# Reading an interface: a minibinder for SppA

A phenylalanine sits on a loop of the target, next to a tryptophan, offering a broad nonpolar face to a partner. What should a binder place against it, and against the loops and strands nearby?

The target is a putative bacterial signal peptide peptidase, SppA, and the binder is a helical miniprotein of 92 residues. All structures here are computed, as is the direction of every change in binding, and none has been checked by experiment.

Target sequence: MKNLVAGLVPKRFRKDKTIIPVVRLAGTIMASGSPGRRNLNLASAAPALEKAFSIKQAPCVAISLNSPGGSPVQSRLIYQRIRALAEEKQKKVLIFVEDVAASGGYMIALAGDEIFVDPTSIVGSIGVVSGGFGFTEMIGKIGVERRVYTSGENKVMLDPFQPEKEKDVEFLKDLQNEIHQVFIQMVKDRRGAKLADDPDLFSGLFWSGNGGVERGLVDGIGDMRATLKGRYGDKVELKLVTGPTNFLGRKLPGVVAGGFNGAEIAAGFASGLAETAEERALWARYGL

Starting binder sequence: GIRELLDRIKEIKDDADLASEAVKLQFQAFFLIVQKNDQEAADELLKLEFDVYDKHKDEEIQDRVEILFHMAGQNPATRPAFIKHAEEYLSS

Predicted complex (target, then binder):
Amino acid sequence: MKNLVAGLVPKRFRKDKTIIPVVRLAGTIMASGSPGRRNLNLASAAPALEKAFSIKQAPCVAISLNSPGGSPVQSRLIYQRIRALAEEKQKKVLIFVEDVAASGGYMIALAGDEIFVDPTSIVGSIGVVSGGFGFTEMIGKIGVERRVYTSGENKVMLDPFQPEKEKDVEFLKDLQNEIHQVFIQMVKDRRGAKLADDPDLFSGLFWSGNGGVERGLVDGIGDMRATLKGRYGDKVELKLVTGPTNFLGRKLPGVVAGGFNGAEIAAGFASGLAETAEERALWARYGL
Amino acid sequence: GIRELLDRIKEIKDDADLASEAVKLQFQAFFLIVQKNDQEAADELLKLEFDVYDKHKDEEIQDRVEILFHMAGQNPATRPAFIKHAEEYLSS
Repeated sequence: MKNLVAGLVPKRFRKDKTIIPVVRLAGTIMASGSPGRRNLNLASAAPALEKAFSIKQAPCVAISLNSPGGSPVQSRLIYQRIRALAEEKQKKVLIFVEDVAASGGYMIALAGDEIFVDPTSIVGSIGVVSGGFGFTEMIGKIGVERRVYTSGENKVMLDPFQPEKEKDVEFLKDLQNEIHQVFIQMVKDRRGAKLADDPDLFSGLFWSGNGGVERGLVDGIGDMRATLKGRYGDKVELKLVTGPTNFLGRKLPGVVAGGFNGAEIAAGFASGLAETAEERALWARYGL
Repeated sequence: GIRELLDRIKEIKDDADLASEAVKLQFQAFFLIVQKNDQEAADELLKLEFDVYDKHKDEEIQDRVEILFHMAGQNPATRPAFIKHAEEYLSS
């Protein structure tokens, strides 16, 4: 009985529906972003996460995840922010993987108290990332001119990746091995006894969603809407929570331009061109 | 199998109403190609990924194919095909 009246729960607090905040985390994980570009990093993810976890009546926070990985630091920062919010606000986190949660994407998935996938999702890739040093030749072939101004003699050198020889290759391998050990420990800490005894678990292999379930990397097959309806009833409402949006409701990068003026527009344009060229270099680094 | 997936992707790759399905099938083909280390199928898949990327400018489709590009570059089974087709795409 809610009131000092011994009988009944008060009607004004009875809820006929449950609202679940949903945050979508998608794309390659990269520290830098550009205006109007959707990069996954802590800065771009944090506002939506903080808003979602602030909904007191919500029994959980749902995260829709679609990421192949990227920056290990940014992946871990997003993971840590989700865990910190979940502990502070005392909320469960349900992760729903779309096409992929691999490498740094799987690091983010580990923030979940439960992780659901499609049978055909791709999960895992818990291994040593060796791509950076192996692609020096391709990066060197990327020729993208950047313009900072509409006039004057300004040159922008676009070669974000400088090749160094054998010593830097060994250094990068050692660093990657250290990062790999951090990753392995994250998996063991979050999955614990759920993990299968599979010698290839930390080898960098991909698995299907079904393979991920079999290995304890994820908790089960589940569509977000169906799973949440099954858990909270057919009247559950999913509320997509976004960070700051532009005039058309599109997600803004983590840095919000307060207004448009000549200096801010020029700086944003120059930064956006540089980051766009770097993103194209990243995606085309192996094929120009 | 892989052949059936690639044939279906080829059939629907230019249809805007089926672009999302084409990408879904590309993820499935990618998984099997990597599992079997099928270099010839990798070449076909990457060509089809760039075809879909060039044809369909919808933000959702672009984002999902860029995920495929990232995965292809990181995996030895698909990396040579990715490099080849990215060079062709950038030079056109």

In the starting model, binder helix 2 lays Phe30 and Phe31 against that phenylalanine, target Phe206. Helix 4 gathers Ile67, His70 and Met71 around target Pro68, and pairs Arg64 with target Asp99. Each mutant is made from, and compared with, the best design so far, called the template.

## 1. Ala77→Val

What does Ala77→Val do in a binder loop? The mutant ranks about level with the template, which stays. Valine adds two methyl groups and the pose moves, but neither side chain holds a lasting contact with the target.

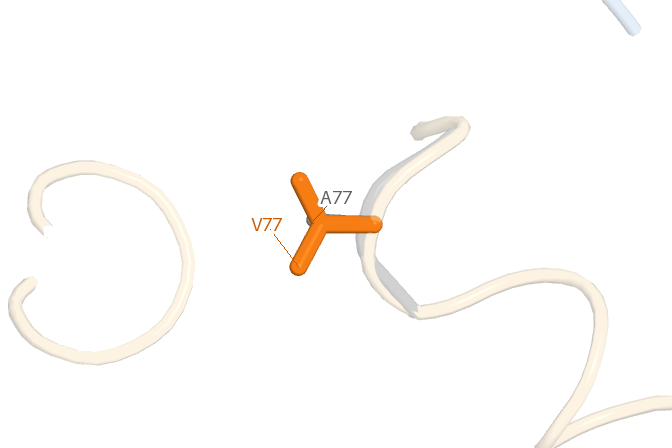
Ala77→Val, with the old binder laid onto the new pose and no target residue near enough to draw; close-ups show old side chains in gray, new ones in orange and target residues in blue. Throughout, dashed lines are the polar contacts of just the one model drawn; the text counts only contacts that most of the models share.

## 2. Phe31→Pro

How does Phe31→Pro fare in helix 2? Predicted binding is about the same, and the swap is not kept. Phenylalanine touches target Ile122, Phe206, Trp207 and Ser208, while proline, which also tends to strain helices, reaches only the first two. Binder Met71 loses target Ile122 as well. In the altered pose, however, binder Tyr53 and Tyr89 meet target Phe269, which may offset those losses.

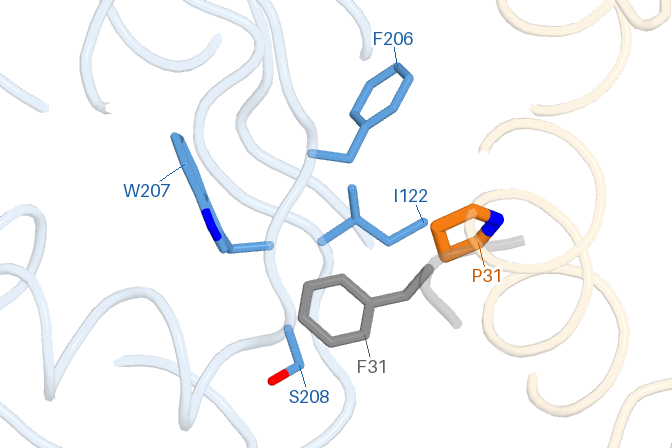
Phe31→Pro beside target Ile122, Phe206, Trp207 and Ser208.

## 3. Ile67→Tyr + Ala86→Trp

What follows from Ile67→Tyr + Ala86→Trp, in helices 4 and 5? The pair is predicted to destabilize the complex greatly and is dropped. In the template, Ile67 rests against target Asn66 and Pro68, while Ala86 has no regular partner. The mutant cannot be placed reliably on the target. Crowding at position 67 is a plausible cause, but both swaps add bulk and either could be responsible.

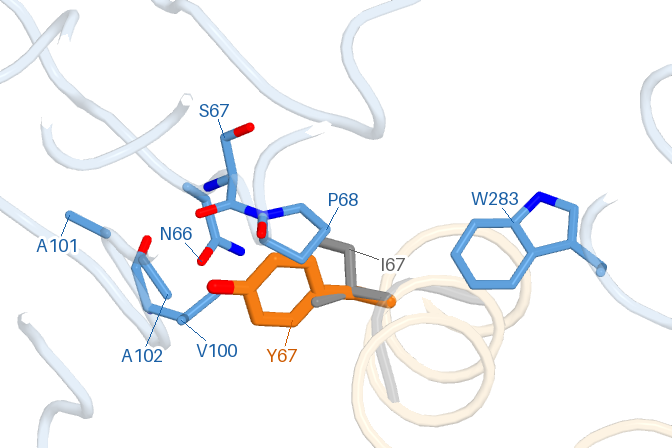
Ile67→Tyr laid onto the earlier pose, near target Asn66, Pro68 and Val100.

## 4. Arg79→Ile

And Arg79→Ile, in helix 5? It ranks far worse, so arginine stays. Arg79 lies against target Phe135, whereas the isoleucine mutant has no dependable pose. A long side chain with a flat, charged tip suits an aromatic neighbor, and short, branched isoleucine may be unable to stand in for it.

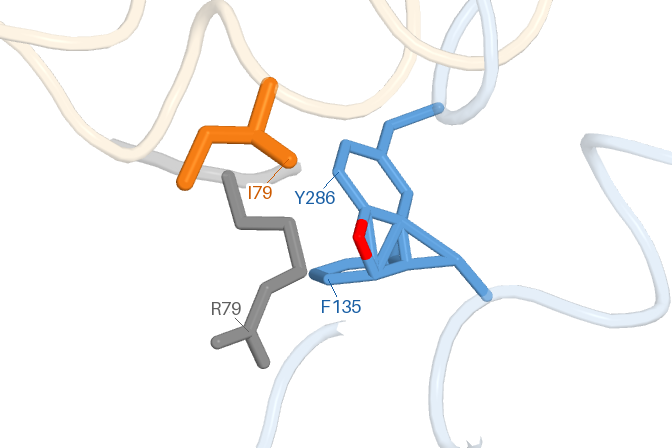
Arg79→Ile laid onto the earlier pose, with target Phe135 and Tyr286.

## 5. Asp63→Trp

Where does Asp63→Trp, in helix 4, leave the design? The swap is expected to hurt badly and is discarded. Asp63 has no persistent target contact in this template, yet with tryptophan the binder's placement becomes uncertain. Perhaps the large ring does not fit beside the interface, or an acid is useful near the target's arginines.

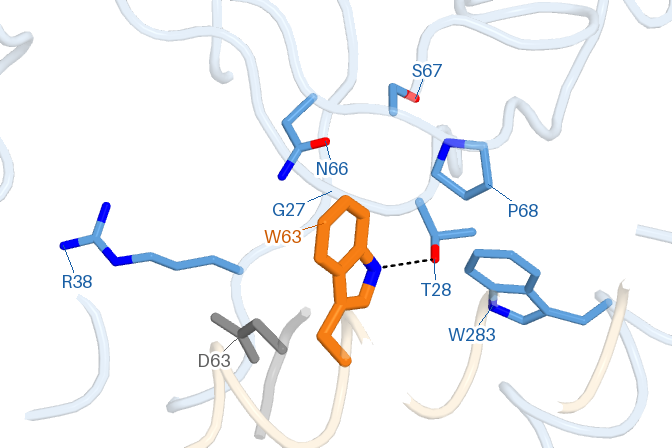
Asp63→Trp among target residues including Thr28, Arg38, Asn66 and Pro68.

## 6. Asp51→Glu

What comes of Asp51→Glu in helix 3? This mutant is predicted to bind better and becomes the template. Glutamate keeps the charge and adds one methylene. The pose changes, but neither residue engages the target consistently, so the contacts leave the gain unexplained.

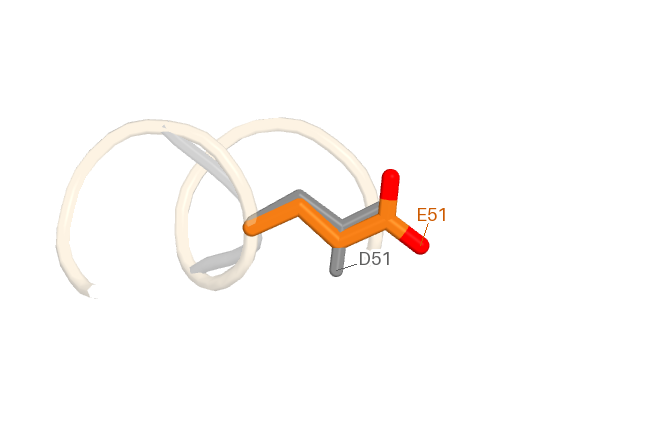
Asp51→Glu, with the old binder laid onto the new pose and no target residue within drawing range.

## 7. His70→Tyr

How does the complex respond to His70→Tyr in helix 4? The swap is predicted to stabilize it and is carried forward with Glu51. Histidine touches target Thr28 and Pro68 and forms a hydrogen bond to the backbone of target Phe133. Tyrosine keeps the first two contacts and gives up the bond.

As the binder resettles, its Tyr89 meets target Ile265, and its Leu90 meets target Ala266 and Phe269. The benefit may come from a larger ring against the proline, from these distant nonpolar contacts, or from both.

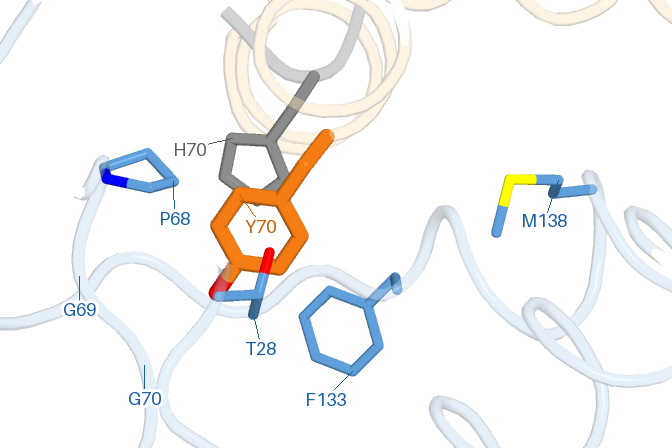
His70→Tyr with target Thr28, Pro68, Gly69, Gly70, Phe133 and Met138.

## 8. Leu90→Ala

What is the effect of Leu90→Ala in helix 5? By the score it is roughly a tie, and the template keeps leucine. Alanine gives up target Ala266 and Phe269, and binder Phe50 also leaves Phe269, while binder Tyr70 picks up target Gly69. This suggests that Leu90's contacts contribute little or are easily compensated.

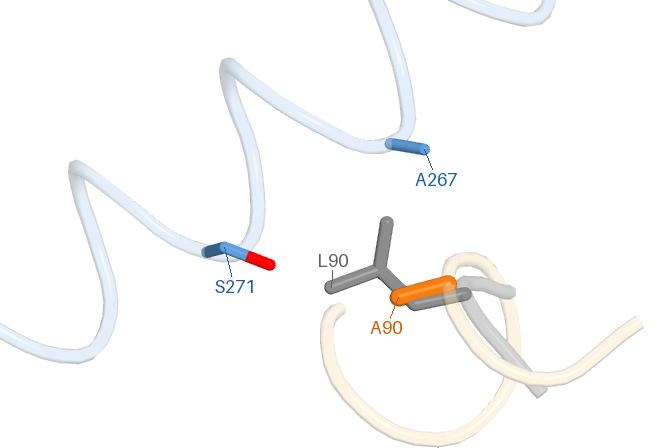
Leu90→Ala, with the old binder laid onto the new pose, near target Ala267 and Ser271.

## 9. Ile83→Glu

Does Ile83→Glu, also in helix 5, move the ranking? Hardly at all, and it is not retained. Isoleucine leans on target Lys141, whereas glutamate forms a salt bridge with target Arg280, and binder Leu90 slips off target Ala266. The charge pair may only repay the lost packing and the cost of shedding water.

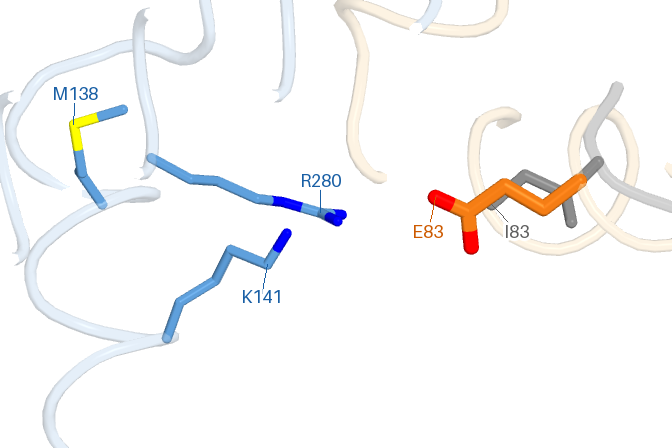
Ile83→Glu with target Met138, Lys141 and Arg280.

## 10. Phe31→Tyr + Glu60→Asp

What about Phe31→Tyr + Glu60→Asp, in helices 2 and 4? Together they are expected neither to help nor to hurt, so the template stands. Tyrosine keeps phenylalanine's partners and adds a hydrogen bond to the backbone of target Ser208. Aspartate preserves Glu60's salt bridge to target Arg24 without its close approach to the like charge of target Glu98.

Against that, binder Phe27, Phe50 and Met71 lose target Ile122, Phe269 and Phe206, respectively. Polar gains and nonpolar losses may cancel.

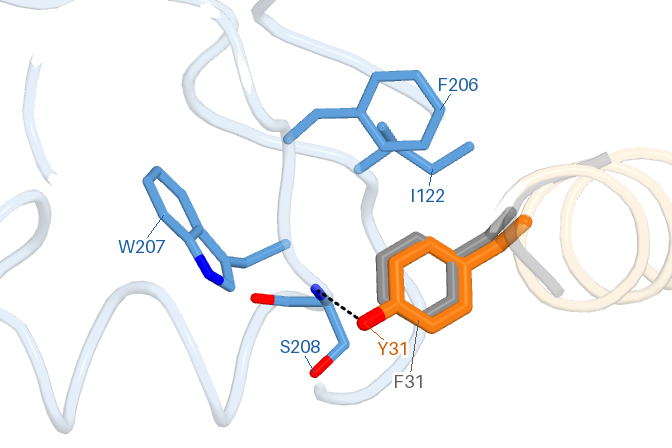
Phe31→Tyr against target Ile122, Phe206, Trp207 and Ser208.

## 11. Phe27→Trp

How does Phe27→Trp, in helix 2, compare? It is far inferior by the score, and phenylalanine remains. Both rings contact target Asp99, Val100 and Ile122, although the pose moves and binder Tyr89 parts from target Ile265. Those contacts scarcely explain so large a drop. One possibility is that the bigger ring reaches the same neighbors with a poorer fit.

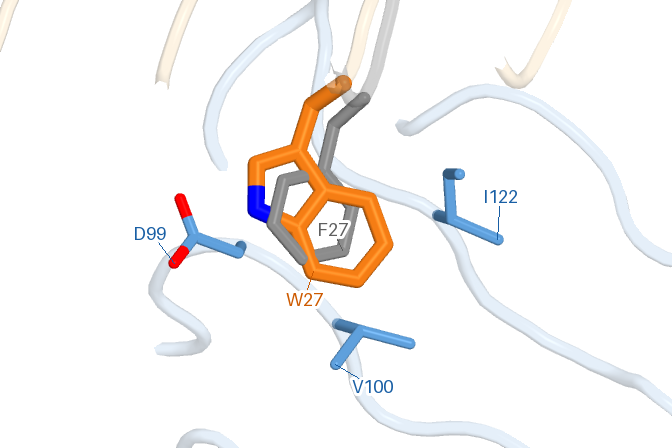
Phe27→Trp with target Asp99, Val100 and Ile122.

## 12. Met71→Val + Asn75→Tyr

What happens with Met71→Val + Asn75→Tyr, in helix 4 and the following loop? The mutant is predicted to bind far worse and is set aside. In the template, Met71 spans target Pro68, Val100, Ile122 and Phe206, while Asn75 only grazes Phe206. No trustworthy pose emerges for the mutant. Valine probably lacks the reach to cover this nonpolar patch, though the two swaps cannot be separated here.

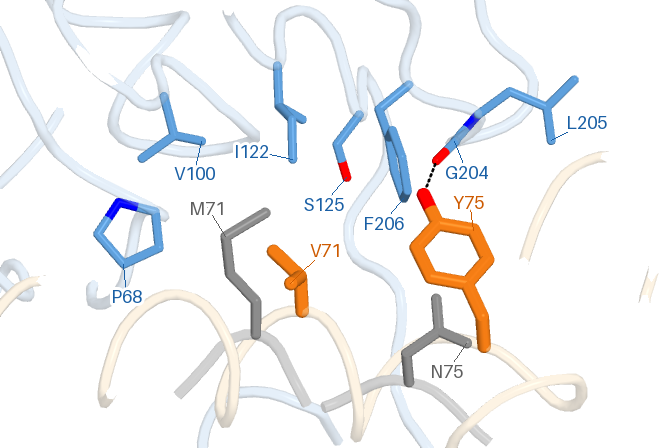
Met71→Val + Asn75→Tyr near target Pro68, Val100, Ile122 and Phe206.

## 13. Asn75→Trp

What does Asn75→Trp do by itself in that loop? Predicted stability is essentially unchanged, and asparagine stays. Tryptophan settles against target Phe206, but binder Met71 loses that same ring and binder Leu90 loses target Ala266, so contacts appear to be traded. Tolerance of a large aromatic here hints, without proving, that valine is the costlier swap in the previous mutant.

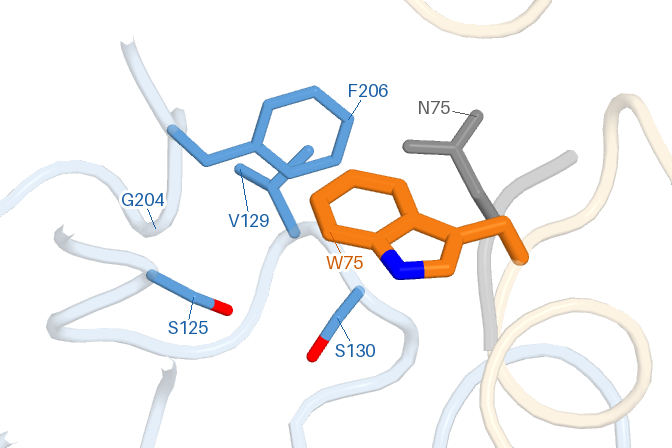
Asn75→Trp with target Ser125, Val129, Ser130, Gly204 and Phe206.

## 14. Phe31→Leu + Asp63→Glu

Where does Phe31→Leu + Asp63→Glu, in helices 2 and 4, land? It ranks better, and both swaps enter the template. Leucine retains target Ile122, Phe206, Trp207 and Ser208, so reaching them needs no ring. Asp63, which in the outgoing template pairs with target Arg37, gives way to a longer acid that pairs with target Arg24.

Binder Tyr70 also gains target Gly69, while binder Phe50 and Leu90 release target Phe269. Leucine's fit or the new salt bridge could explain the result, since neither swap is tested alone.

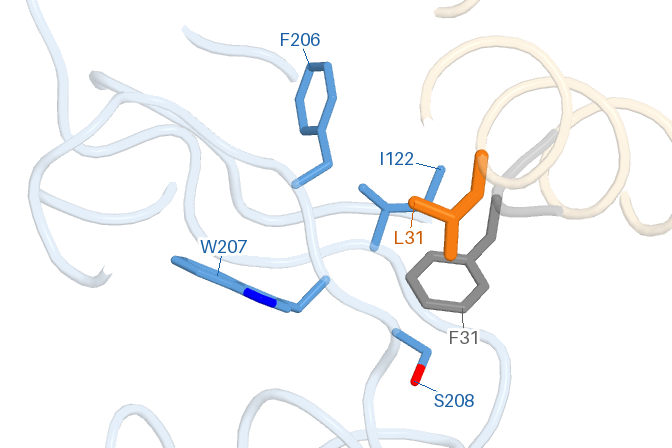
Phe31→Leu beside target Ile122, Phe206, Trp207 and Ser208.

## What does this target want?

The best design overall is mutant 14, which carries Phe31→Leu + Asp51→Glu + Asp63→Glu + His70→Tyr. It ranks far better than the start, and its interface is predicted with confidence.

Final binder sequence: GIRELLDRIKEIKDDADLASEAVKLQFQAFLLIVQKNDQEAADELLKLEFEVYDKHKDEEIQERVEILFYMAGQNPATRPAFIKHAEEYLSS

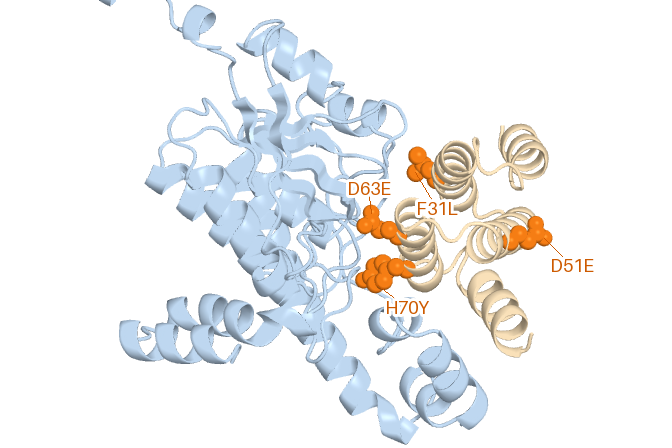
The whole final complex, with the target pale blue, the binder pale orange and side chains that differ from the start as orange spheres.

The predictions favor a largely nonpolar face built from binder helices 2 and 4. On helix 2, Phe27 covers target Val100 and Ile122, while Phe30, Leu31 and Val34 gather around target Phe206, with position 31 accepting several shapes. On helix 4, they favor isoleucine at 67 and tyrosine at 70 around target Pro68, with a long, flexible methionine at 71 joining that patch to Phe206.

Charge pairs flank this face: binder Glu63 with target Arg24, and binder Arg64 with target Asp99. The predictions also favor keeping binder Arg79 and, for reasons the contacts do not reveal, glutamate at 51.

They disfavor tryptophan at 27 or 63, isoleucine at 79, and the combinations Tyr67 with Trp86 and Val71 with Tyr75. An added hydrogen bond, salt bridge or aromatic contact does not guarantee better predicted binding, so each is best weighed against what the rest of the interface gives up.